Side-chain substitutions in a minibinder against a LuxR family regulator

The starting design is an 88-residue minibinder that lays one strand and two helices against a LuxR family transcriptional regulator from Rhodobacterales. All structures and binding effects described here are computed predictions, not laboratory measurements.

Target sequence: MIGNNSEESLQQILDNICAQFNLDYAAYAGVNTIDNSIHGVVNYPDAWKEHYVEQGFQDIDPTLAMAAKSVGVVDWTRLQKINGFRKVFCDASEFGIGSTGMTIPVRGPYGDRGMFSVVRSCSEAEWASLRKEIASGLQTHATLFHDRLMRNGRTMSAMRQPALSDREKEILQWIAAGKSQPDVGIILNISTRTVEVHLRSAREKLGALTTPQAVARAIGMGMIYPI

Starting design: MSEFENDPNAVELIVDDDGRVSFPNEEVLFSEDMGRGVQKFFEGPFLFGLSMLELALLDGVRNEEVRREIRESIRRARENLREEFRRH

This is the structural model for those sequences.
């Protein structure tokens, strides 16, 4: 007898979203800028995953590249004339995977980002109708899924670290704006060595090994603002 | 505990600032039960995820030295990731 554990795996959550929205498969990729982690969740068949790798499709699949650069939903019907799309999705049909779908980019409050892709085997006319019905609800689920994956113990622990001092934020802000450490010293009327001391303290608080990475992390955590 | 720990279709990669990589669920990801073809599938998504991470880290950063260091860290992470999958 199967246990009555109500806990759901991440794949089970994808399966449930697909069932709710009448979709065949889903895939998620996300990045967390606070702990520099990358997450992936898919419910594709194993045979397709193996074939995809064998053919090197990750190098030519435009659904990956275009979604990484997009701020809005990417409807795969816009990609069908691209040679890489045709190569990938010609083979996909042999594995029961359609060529109609969309990728929903998601952004979180700390510079974190995700992409939620769905696919349905159907005609383009049927896809156009379905997409209009589900886009808003699917966007909500994609956002909640991303948020769930970004909230982990490492991230929550990092966010409890001591706040940067006002001087540390100020120095990082000038570095982000393109100033060198000596220039920051001139602007703030302090020595370059004093700038270096503050930067070392900021790196330690942010868990960064280099000043450039301390700047990126401070922006991602909302401690300073991009310029 | 990671939500990915026992889910064969959920994977996680962590990248440090020097481009070193680690896998919180390494034992599951590289288990014999998963099969080599399925294991290799995740190399592609991770490489893609490194590109996403690079874009996210570069967002709003105009300092060319900072941008160069981010790109170099991600370049090293790609190399280290490929080596990890080659070793297994």
């Amino acid at each position: 007898m199967i246990g009555n554990n109500s806990e759901e795996s991440l794949q089970q959550i994808l399966d449930n979203i697909c069932a709710q929205f009448n979709l065949d498969y889903a895939a998620y990729a996300g990045v967390n800028t606070i702990d520099n982690s990358i997450h992936g969740v898919v419910n594709y068949p194993d045979a397709w995953k193996e074939h995809y790798v064998e053919q090197g499709f990750q190098d030519i699949d435009p659904t990956l590249a275009m979604a990484a650069k997009s701020v809005g939903v990417v409807d795969w019907t816009r990609l069908q004339k691209i040679n890489g799309f045709r190569k990938v999705f010609c083979d996909a049909s042999e594995f029961g995977i359609g060529s109609t779908g969309m990728t929903i980019p998601v952004r979180g409050p700390y510079g974190d980002r995700g992409m939620f892709s769905v696919v349905r085997s159907c005609s383009e006319a049927e896809w156009a109708s379905l997409r209009k019905e589900i886009a808003s609800g699917l966007q909500t689920h994609a956002t909640l899924f991303h948020d769930r994956l970004m909230r982990n113990g490492r991230t929550m622990s990092a966010m409890r670290q001591p706040a940067l001092s006002d001087r540390e934020k100020e120095i990082l802000q000038w570095i982000a704006a393109g100033k060198s450490q000596p220039d920051v010293g001139i602007i703030l009327n302090i020595s370059t060595r004093t700038v270096e001391v503050h930067l070392r303290s900021a790196r330690e608080k942010l868990g960064a090994l280099t000043t450039p990475q301390a700047v990126a992390r401070a922006i991602g955590m909302g401690m300073i603002y991009p310029i | 505990m990671s939500e990915f720990e026992n889910d064969p279709n959920a994977v996680e990669l962590i990248v440090d600032d020097d481009g070193r990589v680690s896998f919180p669920n390494e034992e599951v990801l590289f288990s014999e039960d998963m099969g080599r073809g399925v294991q290799k599938f995740f190399e592609g998504p991770f490489l893609f995820g490194l590109s996403m991470l690079e874009l996210a880290l570069l967002d709003g950063v105009r300092n060319e030295e900072v941008r160069r260091e981010i790109r170099e860290s991600i370049r090293r992470a790609r190399e280290n990731l490929r080596e990890e999958f080659r070793r297994h």

The binder's first strand pairs with a target strand, with backbone hydrogen bonds from V11, L13 and V15 to target G40, I38 and N36. Its second helix lies across the target's sheet and neighbouring helices, presenting hydrophobic side chains such as F41, F48, M52 and L53. Near the binder's N-terminus, F4 rests against target L10, H39 and L149, while its third helix reaches target P212. Each variant below alters the binder and is compared with the baseline, the best design up to that point.

G35S is expected to be a stronger binder than the starting design. The glycine sits in a loop with no consistent target contact, whereas serine hydrogen-bonds to E50 on a target helix. A small hydroxyl group suits a nearby carboxylate, so this bond plausibly explains the gain. G35S is carried forward.

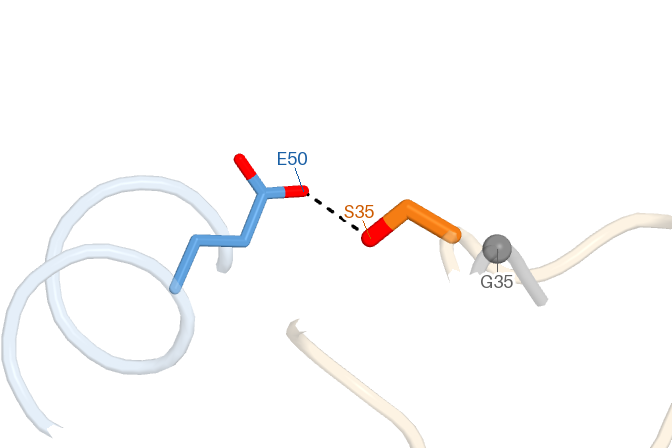
G35S beside target E50, with the old side chain in gray, the new one in orange and target residues in blue. Only one of the repeated predictions is pictured each time, with dashes for its possible hydrogen bonds; the text follows the consensus of the predictions, so the two can differ.

With L55E, predicted affinity is far lower. Both leucine and glutamate at this second-helix position only graze target R113. Elsewhere, binder D7, F41 and F42 lose their packing against target S9, Y52 and V42, respectively. That may reflect a shift in how the binder sits, but the local contacts do not explain so large a drop. The baseline keeps L55.

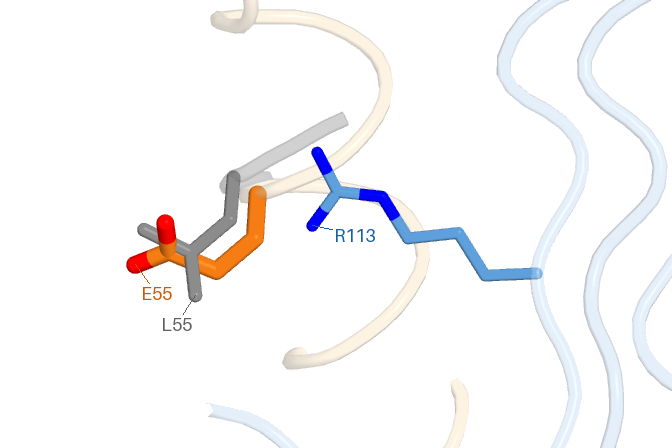
L55E with target R113.

F46L makes the modelled interaction stronger. This second-helix residue lies against I38 in the target's sheet both before and after, and binder F42 gains contact with target G40. The smaller leucine may let the helix settle more comfortably while preserving the hydrophobic contact. F46L joins the baseline.

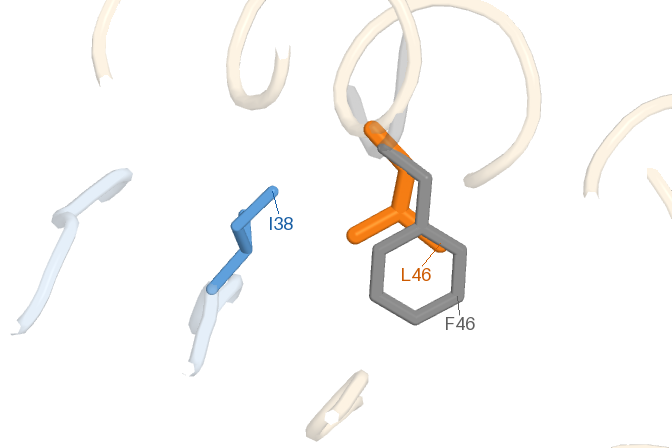
F46L with target I38.

L55E, now made on the baseline containing L46, leaves predicted affinity about the same. Position 55 again only brushes target R113, and binder G60 gains a backbone hydrogen bond with target I227. The earlier penalty therefore seems to depend on the surrounding design or its modelled pose, and is not a general intolerance of glutamate. The substitution is not kept here.

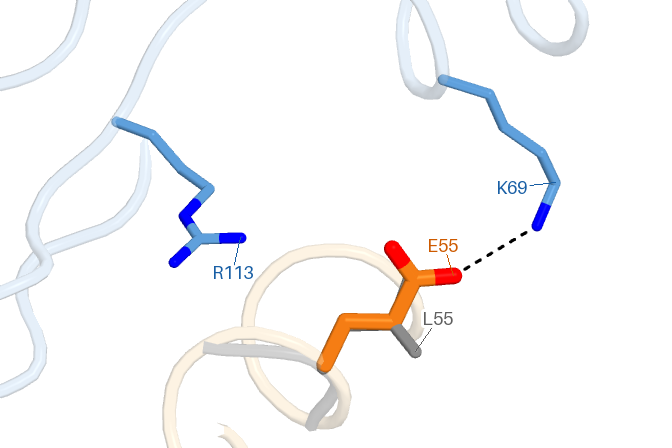
L55E with target K69 and R113.

V21I scores about level with the baseline and is set aside. Neither side chain at this second-strand position makes a lasting contact with the target, so the extra carbon probably has nothing to add to the interface.

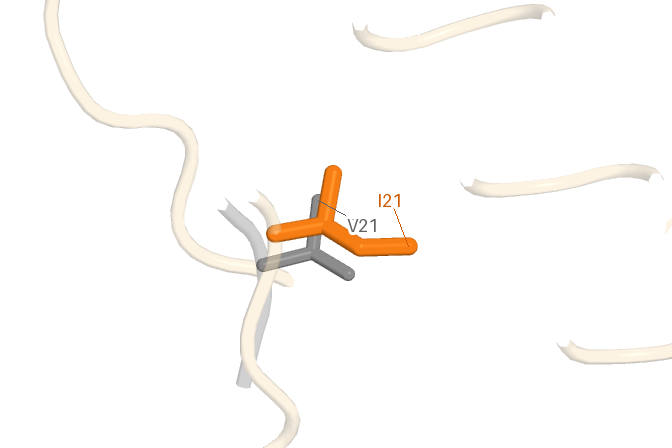
V21I, with no target residue close enough to be drawn.

M52Q leaves the modelled interaction essentially unchanged. In the second helix, methionine nestles against target V31, R113, G114 and M115, while the more polar glutamine only skims that area. Binder A56 and D59 lose their contacts with target R113, including a salt bridge, and binder R62 trades a hydrogen bond with the backbone of target A176 for one with that of I227. The contacts do not make clear why these losses cost so little. M52 stays.

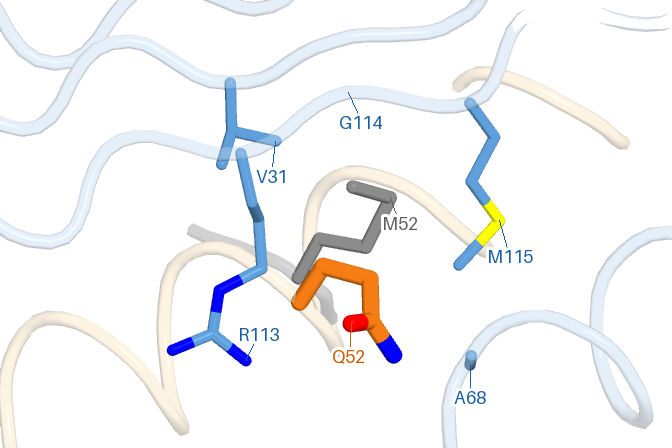
M52Q with target V31, A68, R113, G114 and M115.

P45F+L55E+V66H scores above the baseline. In the second helix, P45 has no stable target contact, while phenylalanine covers target A29, G40 and V42. Alanine and glycine leave room on a sheet for a flat ring, and replacing proline also restores a backbone NH to the helix. Binder E55 is only in glancing contact with target A68 and R113. In the third helix, H66 keeps valine's contact with target P212 and exchanges target V215 for I175.

Other contacts shift too: binder K40 and M52 now reach target V53 and A29, and binder E12 no longer sits near the like charge of target D35, although binder N9 and F41 lose some packing. The new ring is an appealing explanation, but the substitutions arrive together and none can be credited alone. All three are carried forward.

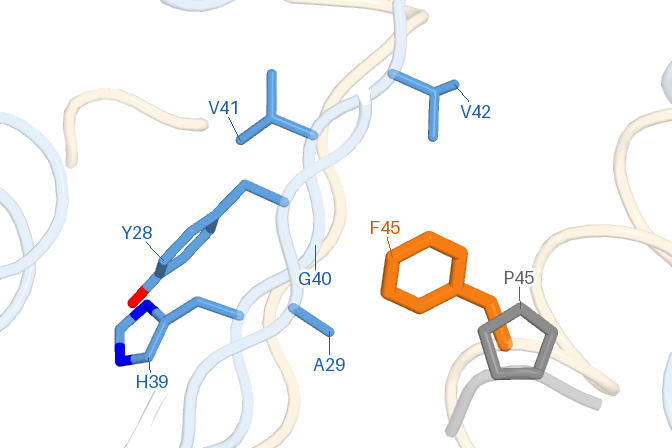
P45F with target Y28, A29, H39, G40, V41 and V42.

Predicted affinity holds about steady with D17E. The loop aspartate hydrogen-bonds to target N36 and the backbone of L209, and touches target Q213. The longer glutamate simply leans on L209, and binder E69 loses contact with target P212. Those hydrogen bonds appear dispensable, perhaps because water can replace them. The baseline retains D17.

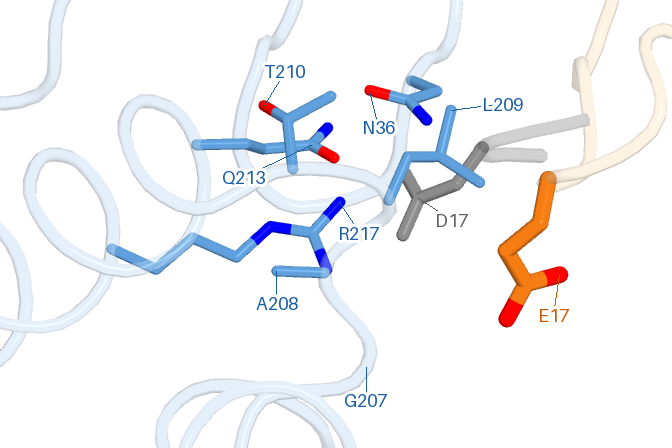
D17E with nearby target residues, including N36, L209, Q213 and R217.

E12Y is expected to bind about as well as the baseline and is not adopted. Both side chains extend from the first strand onto target H39, while binder E3 and D17 lose packing against target L10 and Q213. The aromatic ring finds no additional partner, which may be why it brings no benefit.

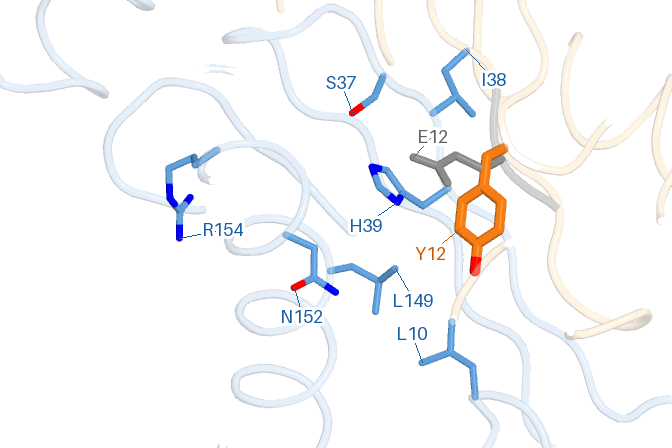
E12Y with target H39 and its neighbours, including S37, L149 and R154.

E69D makes little difference to the modelled interaction. Glutamate in the third helix reaches target P212, and the shorter aspartate loses that contact, suggesting that it contributes little. E69 remains.

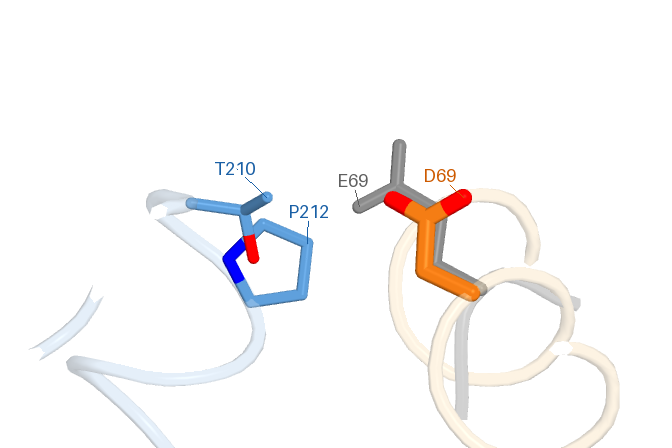
E69D with target T210 and P212.

G49Y scores roughly the same as the baseline. Glycine in the second helix scarcely meets target V31 and I38, whereas tyrosine presses against target A29, I38 and M115. However, binder F45 loses target V42, binder F48 loses target M115, and binder D17 loses target Q213. The ring may be displacing its neighbours, trading old packing for new. It is not kept.

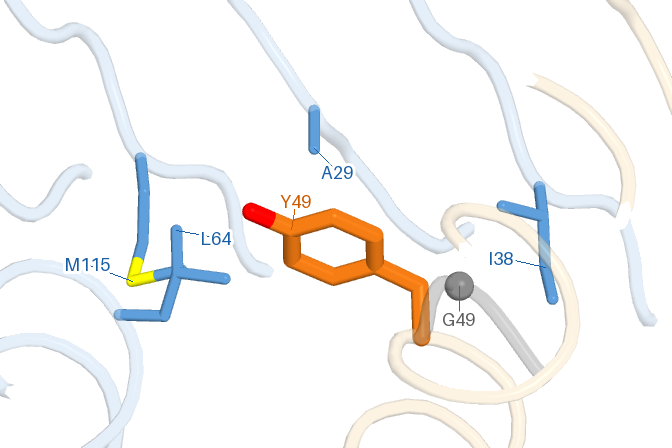
G49Y with target A29, I38, L64 and M115.

With F4Y, predicted affinity is about unchanged. The ring in this N-terminal loop still lies against target L10 and H39, gaining a hydrogen bond to H39 but losing contact with target L149. The two effects may offset each other, and F4 stays.

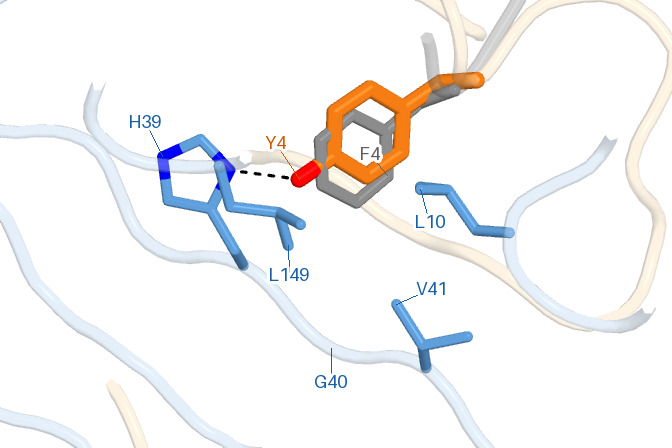
F4Y with target L10, H39, G40, V41 and L149.

L13F is expected to be a weaker binder. Both residues preserve the first strand's backbone hydrogen bonding to target I38 and pack against it, so no lost contact explains the result. A rigid, larger ring may fit this space less well than leucine, which is retained.

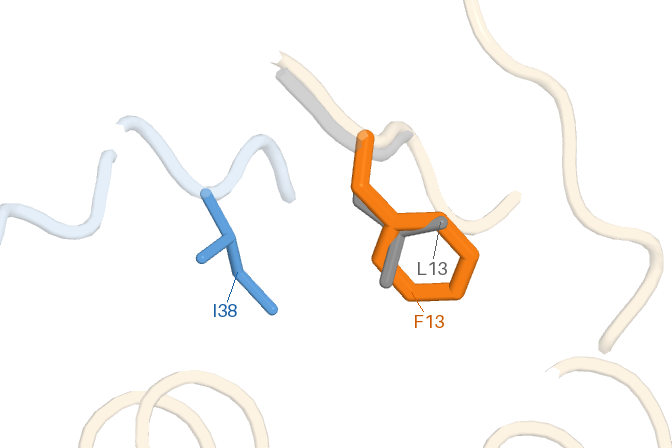
L13F with target I38.

The modelled interaction gets weaker with L46W. Tryptophan still meets target I38, but along the second helix F42 and F45 lose target V42 and M52 loses target G114. Binder A10 does gain contact with target L10. A bulky side chain may prop the helix away from the sheet, consistent with leucine also scoring above phenylalanine here. L46 stays.

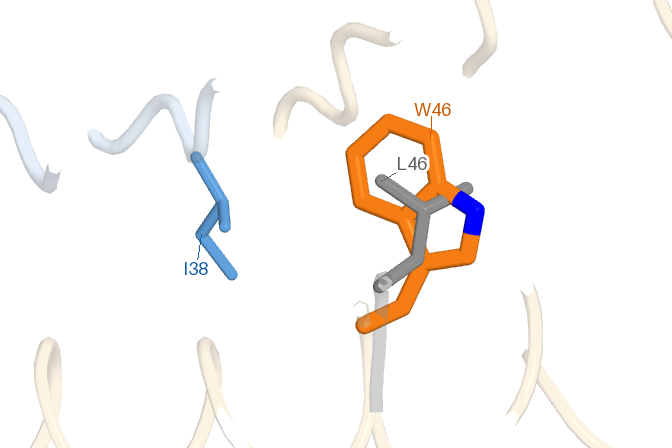
L46W with target I38.

L57N scores on a par with the baseline and is not carried forward. Near the end of the second helix, packing against target T33 gives way to a hydrogen bond with target N36. This polar patch seems to accept either kind of contact.

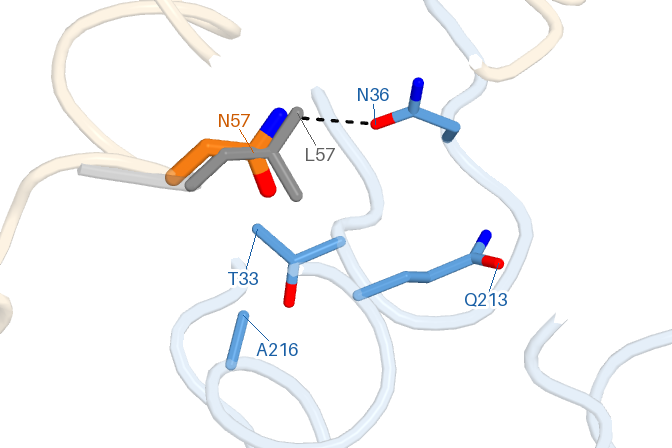
L57N with target T33, N36, Q213 and A216.

E69N leaves predicted affinity much as it is. Like aspartate, asparagine fails to hold the contact with target P212. Binder D17 also loses target Q213, and binder R62 loses target I227. Neither length nor charge appears important at position 69, and the baseline is unchanged.

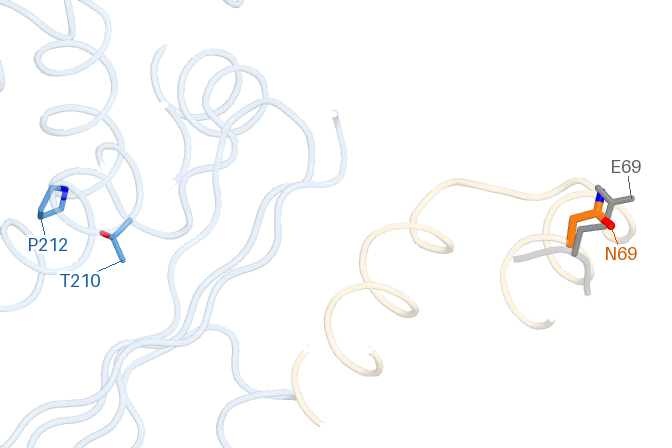
E69N with target T210 and P212.

V61Y is expected to be neither a stronger nor a weaker binder. The loop valine has no persistent target contact, while tyrosine lies against target P212 and V215 and hydrogen-bonds to the P212 backbone. Binder E69 loses its own contact with P212. The added contacts bring no evident gain, for reasons they do not reveal, and V61 stays.

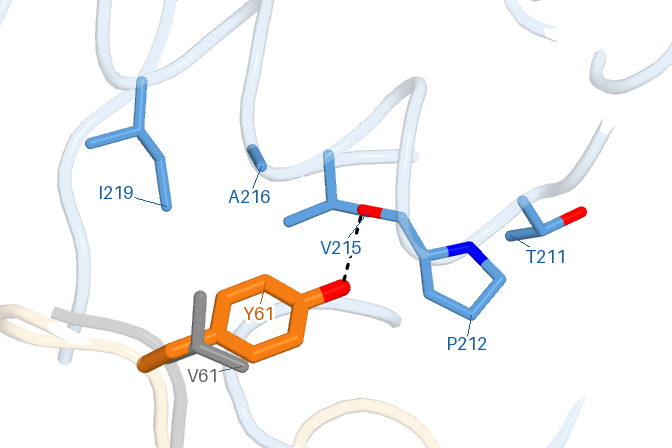
V61Y with target T211, P212, V215, A216 and I219.

The best design overall carries G35S+P45F+F46L+L55E+V66H. Its predicted affinity is far higher than that of the starting design, and its interface is modelled with confidence.

Final design: MSEFENDPNAVELIVDDDGRVSFPNEEVLFSEDMSRGVQKFFEGFLLFGLSMLEEALLDGVRNEEHRREIRESIRRARENLREEFRRH

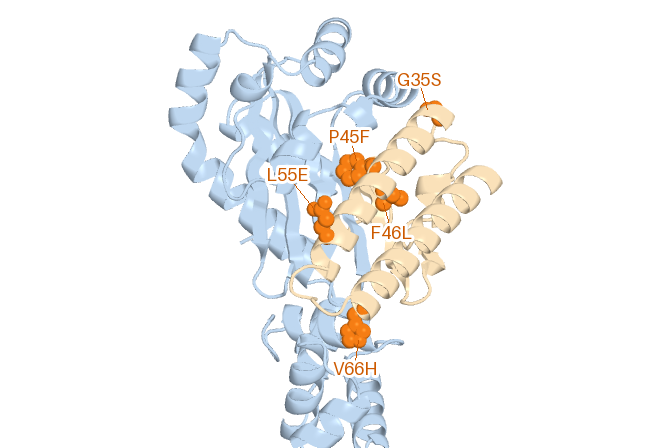
The final complex, with the target in pale blue, the binder in pale orange and side chains that differ from the start as orange spheres.

Against this target, the predictions favor a binder that pairs its first strand with the target's sheet through V11, L13 and V15, and covers the adjoining surface with a hydrophobic helix face that includes F41, F48 and L53. They favor leucine at binder positions 13 and 46, both against target I38, and a small hydrogen-bond donor, serine, at position 35 opposite target E50. Binder F45, over target A29, G40 and V42, is favored as part of a set with E55 and H66, though their separate contributions are unknown.

The main thing to avoid is aromatic bulk at binder positions 13 and 46. Glutamate at position 55 needs checking in each new background, since its predicted effect alone ranges from neutral to a large loss. Binder positions 4, 12, 17, 21, 49, 52, 57, 61 and 69 tolerate the substitutions tried without benefiting from them, so the predictions appear to reward a well-fitting side chain more than simply a larger set of contacts.